Point mutations in a nanobody against a putative pre-16S rRNA nuclease

The target is a putative pre-16S rRNA nuclease from Gammaproteobacteria, possibly just one domain of it.

Target sequence: MGNIMTTILAIDYGQKKIGLAVGQMITQTAQPLDVIFIKGDFWLKINKIFKEWQPAAVVIGEPKLADDTPHPLEKLIESFIFELKKRYNVKIYRENEAFTSFEASQYHTGANYNKPVDAHAAAIILESWMRANHA

Starting nanobody, numbered sequentially rather than by an antibody scheme: QVQLVESGGGLVQAGGSLRLSCAASGILSGISLTGWYRQAPGKERELVAGISTRYGDTYYADSVKGRFTISRDNAKNTVYLQMNSLKPEDTAVYYCAAWTRYDTDSDYWGQGTQVTVSS

Structure prediction before any mutation:
């Protein structure tokens, strides 16, 4: 039960693509894995990653604005979470990302969201989550 | 912190209908999704339907789409699963679950309600 090797998948969710990273709880290390575009064979590629890595849980980075301010990606992330739970029956954690005032200003309703999404960002998200959840 | 109580399960013949209810109480402000899972004997638990707390969007597994409808009564903090055209394959323990939006990454679960569909 005290799992020695627990693989966690992290996702930096963007409007058109996701960045992916994998990590191990015992070493608290994460590595960038891939960037997958949300189109065409997106779910086929996700399924291959799940088959290869068999993650015990998924950590999704979620931009946080002011408490009551909806983020344009929140609805898409909810839909994505439902699909992950449906397909893989996997535990999902959301890693809260703090944003500066400048970064927050890029998240206006109706504006194009252009935050870079890459696998390195997913690895940073995962390392942050593991530190908070590995006393 | 969040308590979920299911009701409405029972025995029904194939082709029949049942309506499941999930009453939620406690601190509800952090819930992003509420939904239904089911687990048949010897099988893994599977997600059946979900509804967004903030947006009201509904989601369904392919096996129940067109037959099941999830809905919410905000005044009663209750989520319903209307199950029509029931099949023996729908026989399972049905669990209400809620998923929080934030830092407290806990799925809250009810105790389950049995649905049995006889042929």
């Amino acid at each position: 039960m005290g799992n020695i090797m627990t693989t966690i998948l992290a996702i930096d969710y963007g409007q058109k693509k996701i960045g992916l990273a994998v990590g191990q709880m015992i070493t608290q290390t994460a590595q960038p894995l891939d960037v997958i575009f949300i189109k065409g064979d997106f779910w086929l590629k996700i399924n291959k990653i799940f088959k290869e890595w068999q993650p015990a849980a998924v950590v999704i980075g979620e931009p946080k604005l002011a408490d009551d301010t909806p983020h344009p990606l929140e609805k898409l992330i909810e839909s994505f979470i439902f699909e992950l739970k449906k397909r893989y029956n996997v535990k999902i954690y959301r890693e809260n990302e703090a944003f500066t005032s400048f970064e927050a200003s890029q998240y206006h309703t109706g504006a194009n969201y252009n935050k870079p999404v890459d696998a390195h960002a997913a690895a940073i998200i995962l390392e942050s989550w593991m530190r908070a959840n590995h006393a | 912190q969040v308590q979920l109580v299911e009701s409405g399960g029972g025995l029904v013949q194939a082709g029949g209908s049942l309506r499941l209810s999930c009453a939620a109480s406690g601190i509800l402000s952090g819930i992003s999704l509420t939904g239904w899972y089911r687990q048949a004997p010897g099988k893994e638990r599977e997600l059946v339907a979900g509804i967004s707390t903030r947006y009201g969007d509904t989601y369904y597994a392919d096996s129940v789409k067109g037959r099941f409808t999830i809905s919410r009564d905000n005044a009663k903090n209750t989520v319903y699963l209307q199950m029509n055209s029931l099949k023996p394959e729908d026989t399972a323990v049905y669990y209400c679950a809620a998923w929080t939006r934030y830092d407290t990454d806990s799925d809250y679960w009810g105790q389950g309600t049995q649905v049995t569909v006889s042929s």

All structures and binding outcomes here are computer predictions, not measurements.

1. The first variant carries T104R, in the binder's CDR3, where Thr104 has no lasting contact with the target. Once the mutation is made, the predicted interaction is strengthened. Arg104 finds no consistent partner in this model either, so the contacts don't explain the gain. T104R is carried forward, and this variant becomes the running best.

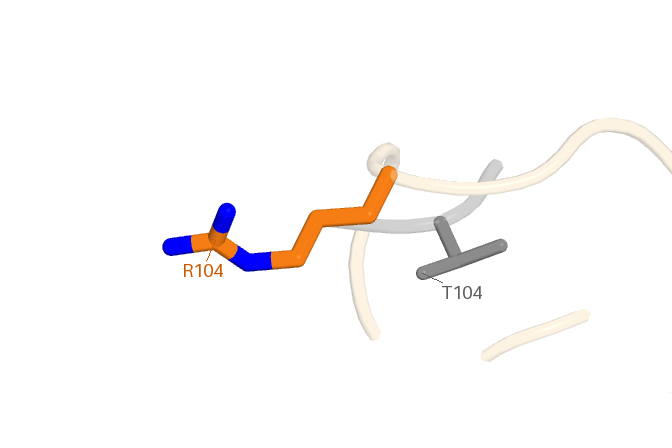
The T104R site, with no target residue near enough to draw; in the close-ups the old side chain is gray, the new one orange and target residues blue. Throughout, dashed lines are the polar contacts of just the one model drawn; the discussion ignores those that don't recur across predictions.

2. S52A removes the hydroxyl of Ser52 in CDR2, which hydrogen-bonds to Glu78 on a target helix. This binder is likely to be far looser than the running best. The model can no longer place it on the target with confidence, so there are no new contacts to read. Alanine is close to serine in size but cannot donate a side-chain hydrogen bond, which suggests that the link to Glu78 is an important anchor. Ser52 stays.

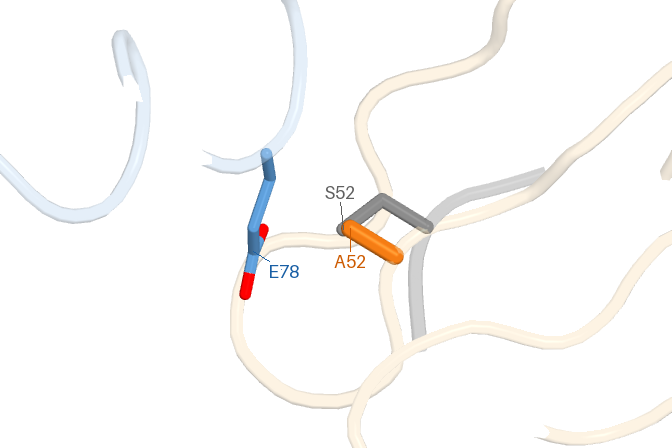
S52A, shown with the target's Glu78.

3. D105E lengthens an acidic CDR3 side chain that makes no regular contact with the target. With it in place, the target is predicted to be engaged about as well as by the running best. Glu105 also finds no partner, and although the binder's neighboring Ser106 now rests against the target's Tyr93, that brings no clear benefit. Keeping the same charge at a position outside the interface probably changes little. Asp105 is retained.

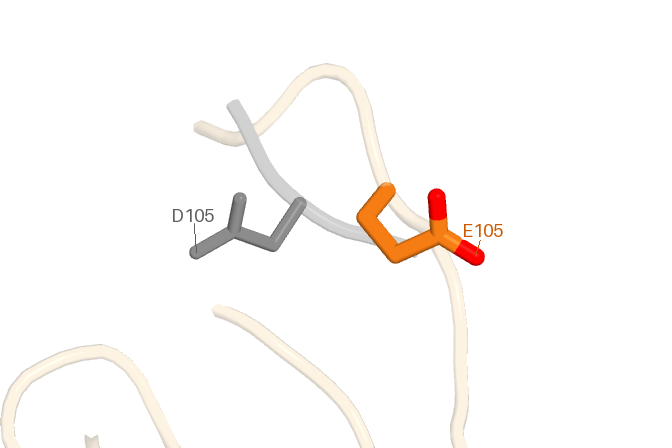
The D105E site, where no target residue lies close enough to be drawn.

4. Next is D103S. Asp103 in CDR3 leans on the target's Arg94, but also sits near the like charge of the target's Glu95. The mutation improves predicted binding. Ser103 only grazes Arg94, so the gain is unlikely to come from extra contact. More plausibly, a neutral side chain relieves the repulsion from Glu95 and lets the loop settle beside this target strand. D103S joins T104R in the running best.

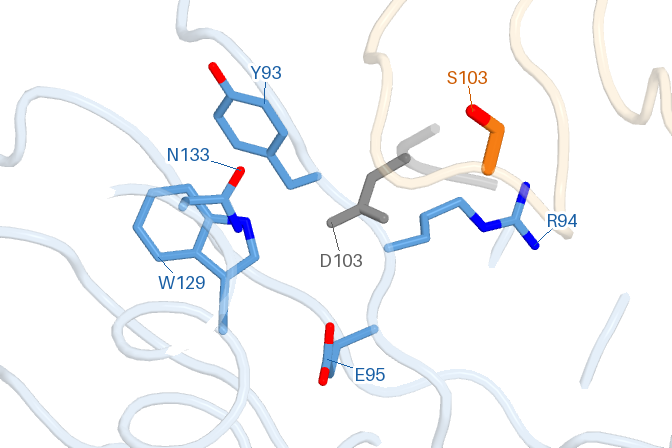
D103S, with the target's Tyr93, Arg94, Glu95, Trp129 and Asn133.

5. Y55R replaces a CDR2 tyrosine that lies across the target's Glu74, Lys75 and Glu78 and hydrogen-bonds to Glu74. Once it is made, the predicted interaction is severely undermined. No reliable binding arrangement emerges for the variant. Arginine might seem a natural match for these glutamates, but it gives up the rigid ring that covers the helix surface and may bring a positive charge close to Lys75. Shape probably matters here in a way that charge cannot replace. Tyr55 is kept.

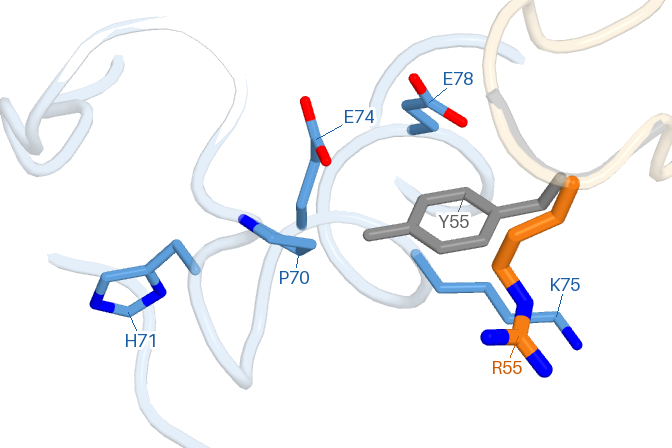
Y55R laid onto the earlier design's pose, with the target's Pro70, His71, Glu74, Lys75 and Glu78.

6. S32G strips the side chain from Ser32 in CDR1, which sits against the target's Glu78 and hydrogen-bonds to its Arg94. The resulting binder is expected to be looser than the running best. Gly32 merely brushes Glu78, the bond to Arg94 is gone, and the binder's Tyr55 also loses its hydrogen bond to the target's Glu74. The serine seems to bridge the target's helix and strand, and glycine's extra flexibility may unsettle the neighboring contacts too. The mutation is dropped.

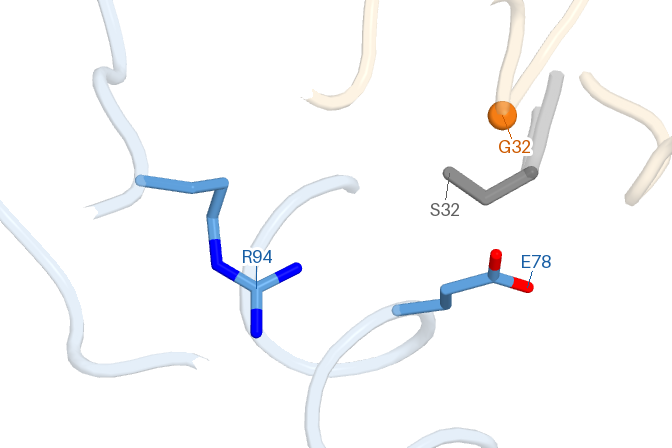
S32G, with the target's Glu78 and Arg94.

7. R104W returns to CDR3. In the current running best, which includes D103S, Arg104 forms a salt bridge with the target's Glu95 and contacts its Ala132. With tryptophan in place, the target is predicted to be engaged far worse. Trp104 lies against the target's Asn133 instead, while the binder's Ser103 gains backbone hydrogen bonds with the target's Arg94 and Trp129. Those additions evidently don't compensate. The likely cost is the lost charge pair with Glu95, perhaps along with an awkward fit for the bulky ring. Arg104 remains.

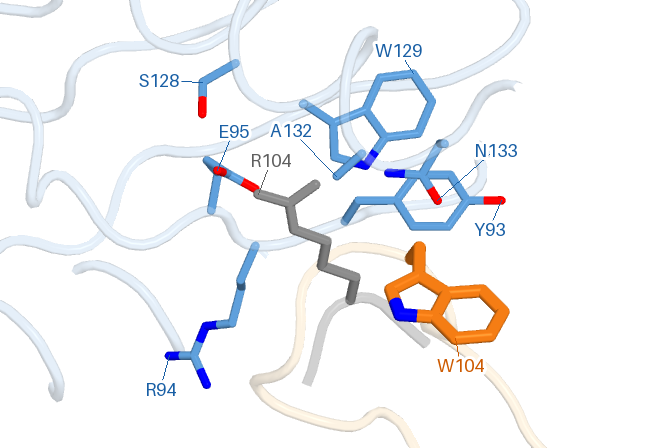
R104W, among the target's Tyr93, Arg94, Glu95, Ser128, Trp129, Ala132 and Asn133.

8. W99D swaps a large aromatic in CDR3 for a short acid. In the starting design Trp99 touches the target's Ile81, Lys85, Ile92 and Arg94, but in the running best its only steady contact is with Lys85. The mutation improves modelled binding. Asp99 forms salt bridges with both Lys85 and Arg94. Around it, the binder's Ser32 gains a hydrogen bond to the target's Glu78, Ser103 pairs backbone to backbone with the target's Arg94, and Arg104 settles against the target's Trp129. A carboxylate probably suits the space between these basic side chains better than a ring does, and its smaller size may let the loops seat more closely. W99D is added to the running best.

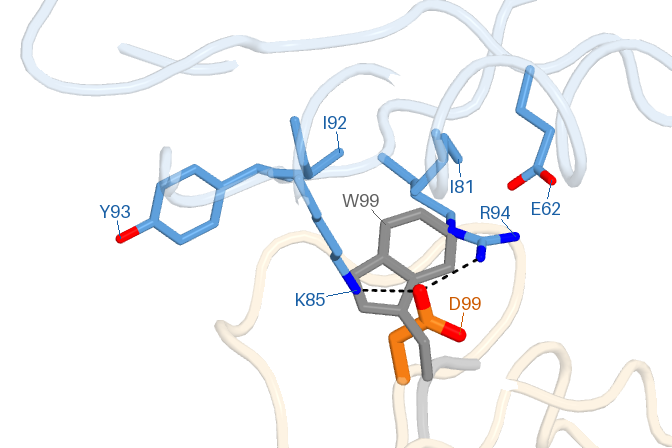
W99D, with the target's Glu62, Ile81, Lys85, Ile92, Tyr93 and Arg94.

9. S103N changes the binder's Ser103, whose link to the target's Arg94 now runs between their backbones. Once it is made, the predicted interaction is preserved much as in the running best. Asn103 keeps that hydrogen bond. The binder's Arg104 gains a backbone hydrogen bond to the target's Trp129, while Ser106 loses the contact it has by now with the target's Tyr93. Since asparagine resembles aspartate in size yet does as well as serine, the trouble with Asp103 is probably its charge. Ser103 is retained.

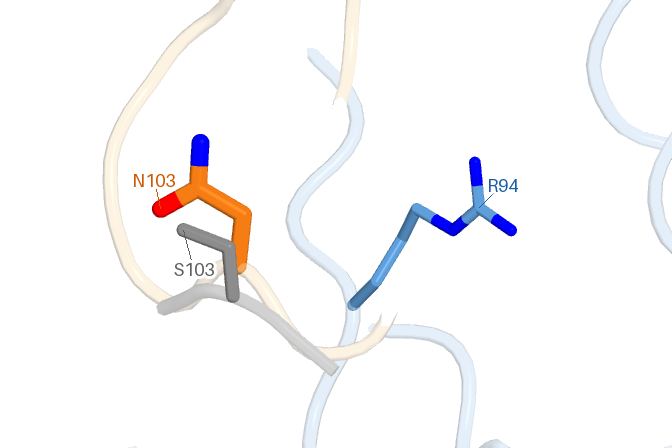
S103N, beside the target's Arg94.

10. R54F alters Arg54 in CDR2, which lies along the target's Pro70 and Glu74 and makes a salt bridge with the latter. This binder is likely to be much looser than the running best. Phe54 holds no stable contact with the target. A ring could in principle stack on a proline, but this one does not, and it has no charge to offer Glu74. Arginine's reach and positive tip appear to be what hold this edge of the interface, so Arg54 stays.

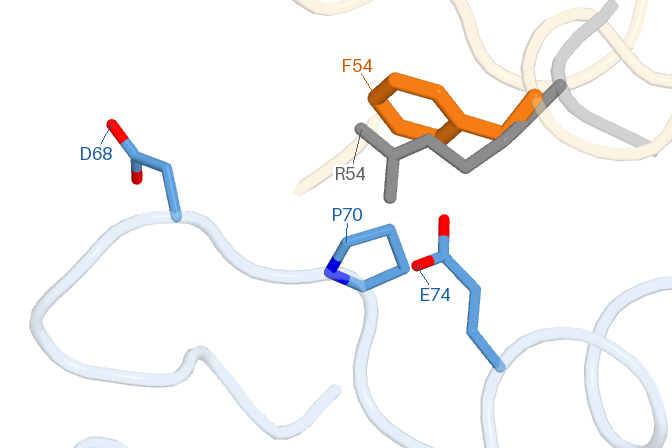
R54F, with the target's Asp68, Pro70 and Glu74.

11. Y102W enlarges a CDR3 aromatic. Tyr102 rests against the target's Glu62 and Lys64 and uses its own backbone to hydrogen-bond to Glu62. With the mutation in place, the target is predicted to be engaged about as well as by the running best. Trp102 keeps those interactions, reaches the target's Asn96 and hydrogen-bonds to the backbone of its Pro63. Either ring seems to do the essential job, and a longer set of contacts need not mean better binding. Tyr102 is kept.

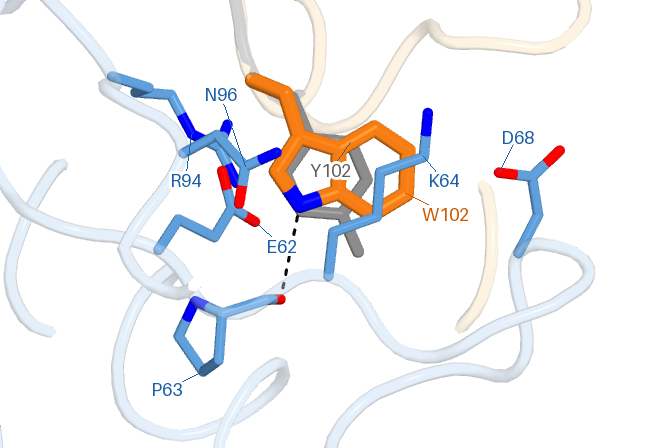
Y102W, with the target's Glu62, Pro63, Lys64, Asp68, Arg94 and Asn96.

12. L33Y puts an aromatic in place of Leu33 in CDR1, which nestles against Glu78 and Ile81 on the target helix. The mutation sharply impairs predicted binding. Tyr33 still touches Ile81 but not Glu78, and the binder's Ser106 comes away from the target's Tyr93. This spot lies in the middle of the interface, where a longer, stiffer side chain probably cannot fit without shifting the binder. Leu33 remains.

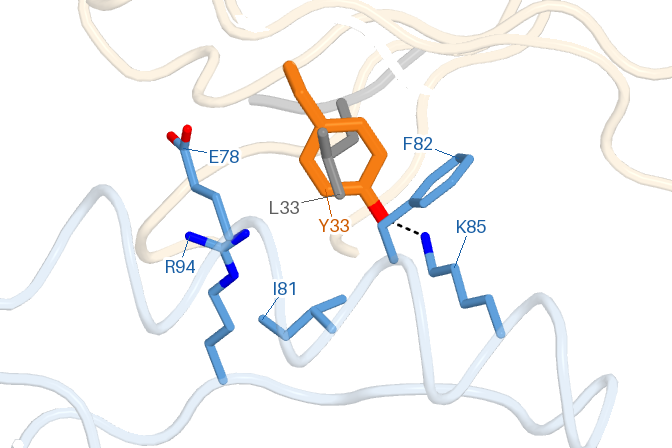
L33Y, with the target's Glu78, Ile81, Phe82, Lys85 and Arg94.

13. Y102K tries a positive charge where the binder's Tyr102 meets the target's Glu62 and Lys64. Once it is made, the predicted interaction is weakened. Lys102 forms no salt bridge with Glu62 and keeps no steady contact at all, losing even the backbone hydrogen bond. With tyrosine and tryptophan performing alike, the position seems to need a broad ring to hold it against the target. Repulsion from Lys64 may also count against lysine. The running best is unchanged.

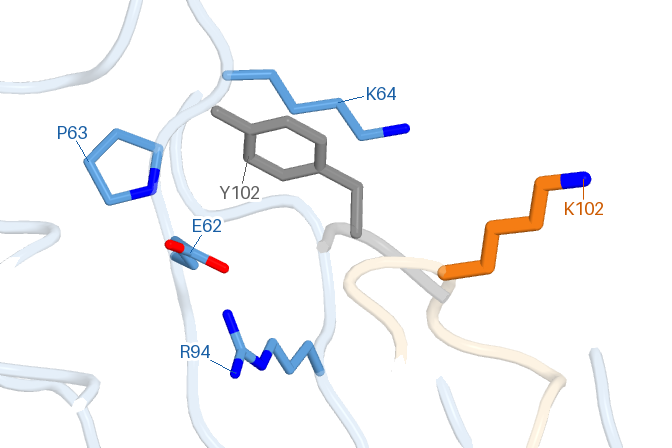
Y102K, with the target's Glu62, Pro63, Lys64 and Arg94.

14. T100S removes a methyl group from Thr100 in CDR3, which only skims the target's Arg94. The variant is expected to bind more loosely than the running best. Ser100 skims Arg94 just the same, but its neighbors change. The binder's Tyr102 loses its hold on the target's Glu62, and Ser103 loses its backbone pairing with Arg94. The binder's Arg101 gains a salt bridge with the target's Glu78 but also comes near the like charge of Arg94. Threonine's branched side chain probably helps set the shape of the loop, so it can matter while hardly touching the target. Thr100 stays.

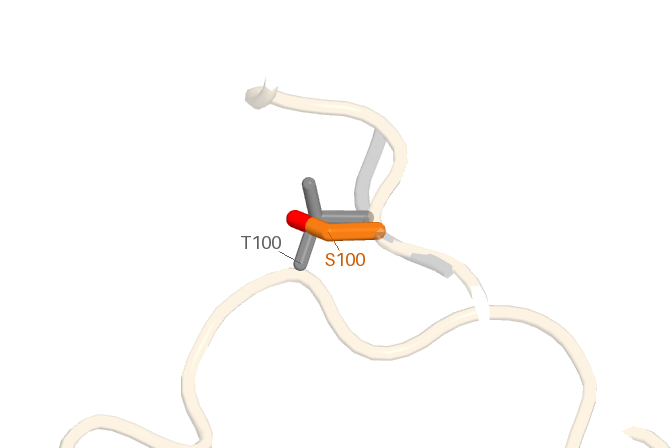
The T100S site, with no target residue close enough to be drawn.

15. R54S puts a small polar residue in place of the binder's Arg54, the partner of the target's Pro70 and Glu74. With it in place, the target is predicted to be engaged far worse than by the running best. Ser54 has no lasting contact, and the effects spread: the binder's Leu33 leaves Ile81, Tyr102 loses its hydrogen bond to Glu62, and Ser103 loses its pairing with Arg94. New salt bridges from the binder's Arg101 to the target's Glu62 and from Asp107 to the target's Lys91 do not make up for this. As both a large and a small uncharged replacement fare badly, the salt bridge to Glu74 is the likeliest common loss. Arg54 is retained.

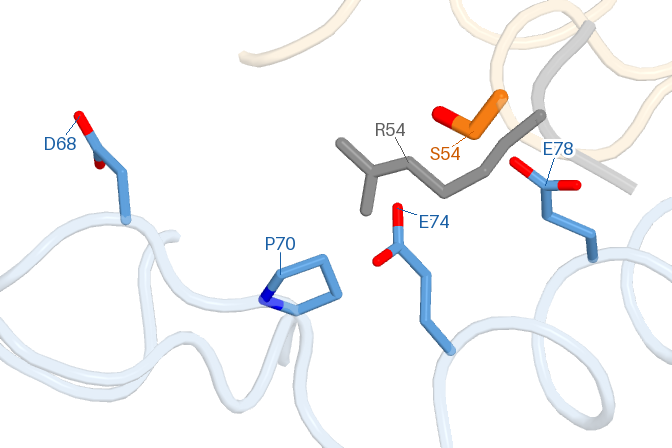
R54S, with the target's Asp68, Pro70, Glu74 and Glu78.

The best design overall is variant 8, which combines T104R, D103S and W99D, all in CDR3. It is predicted to bind far better than the starting nanobody, and its interface is modelled with confidence.

Final sequence: QVQLVESGGGLVQAGGSLRLSCAASGILSGISLTGWYRQAPGKERELVAGISTRYGDTYYADSVKGRFTISRDNAKNTVYLQMNSLKPEDTAVYYCAADTRYSRDSDYWGQGTQVTVSS

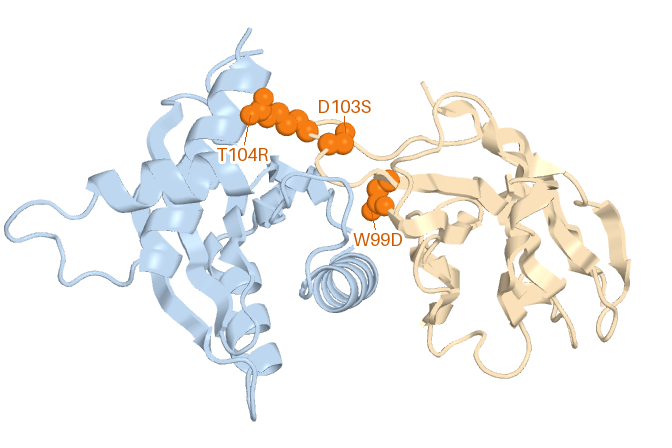
The whole final complex, with the target in pale blue, the binder in pale orange and the side chains that differ from the start as orange spheres.

Along the target helix from Glu74 to Lys86, the predictions favor keeping the binder's CDR1 and CDR2 contacts. That means small hydroxyl side chains at 32 and 52 for the target's Glu78, with Ser32 also reaching Arg94, a leucine-sized hydrophobe at 33 against Ile81, a long positive side chain at 54 for Glu74, and tyrosine at 55 across the helix. Other contacts are present in the model but untested by mutation: the binder's Asp57, Arg101 and Asp107 pair with the target's Lys75, Glu74 and Lys85 respectively, while its Leu47 and Tyr59 cover the target's Phe82.

In CDR3, the predictions favor matching the target's local charges. They call for a short acid at 99 between Lys85 and Arg94, neutral serine or asparagine at 103 with its backbone paired to Arg94, and arginine at 104 for Glu95. They also favor an aromatic ring at 102 against Glu62 and Lys64, and threonine at 100, apparently for loop shape, while position 105 accepts either acid. What they disfavor is an acid at 103 near Glu95, bulky rings at 33, 99 or 104, removing the hydroxyls at 32 and 52 or the charge at 54, and trading the rings at 55 and 102 for positive side chains just because a glutamate is nearby.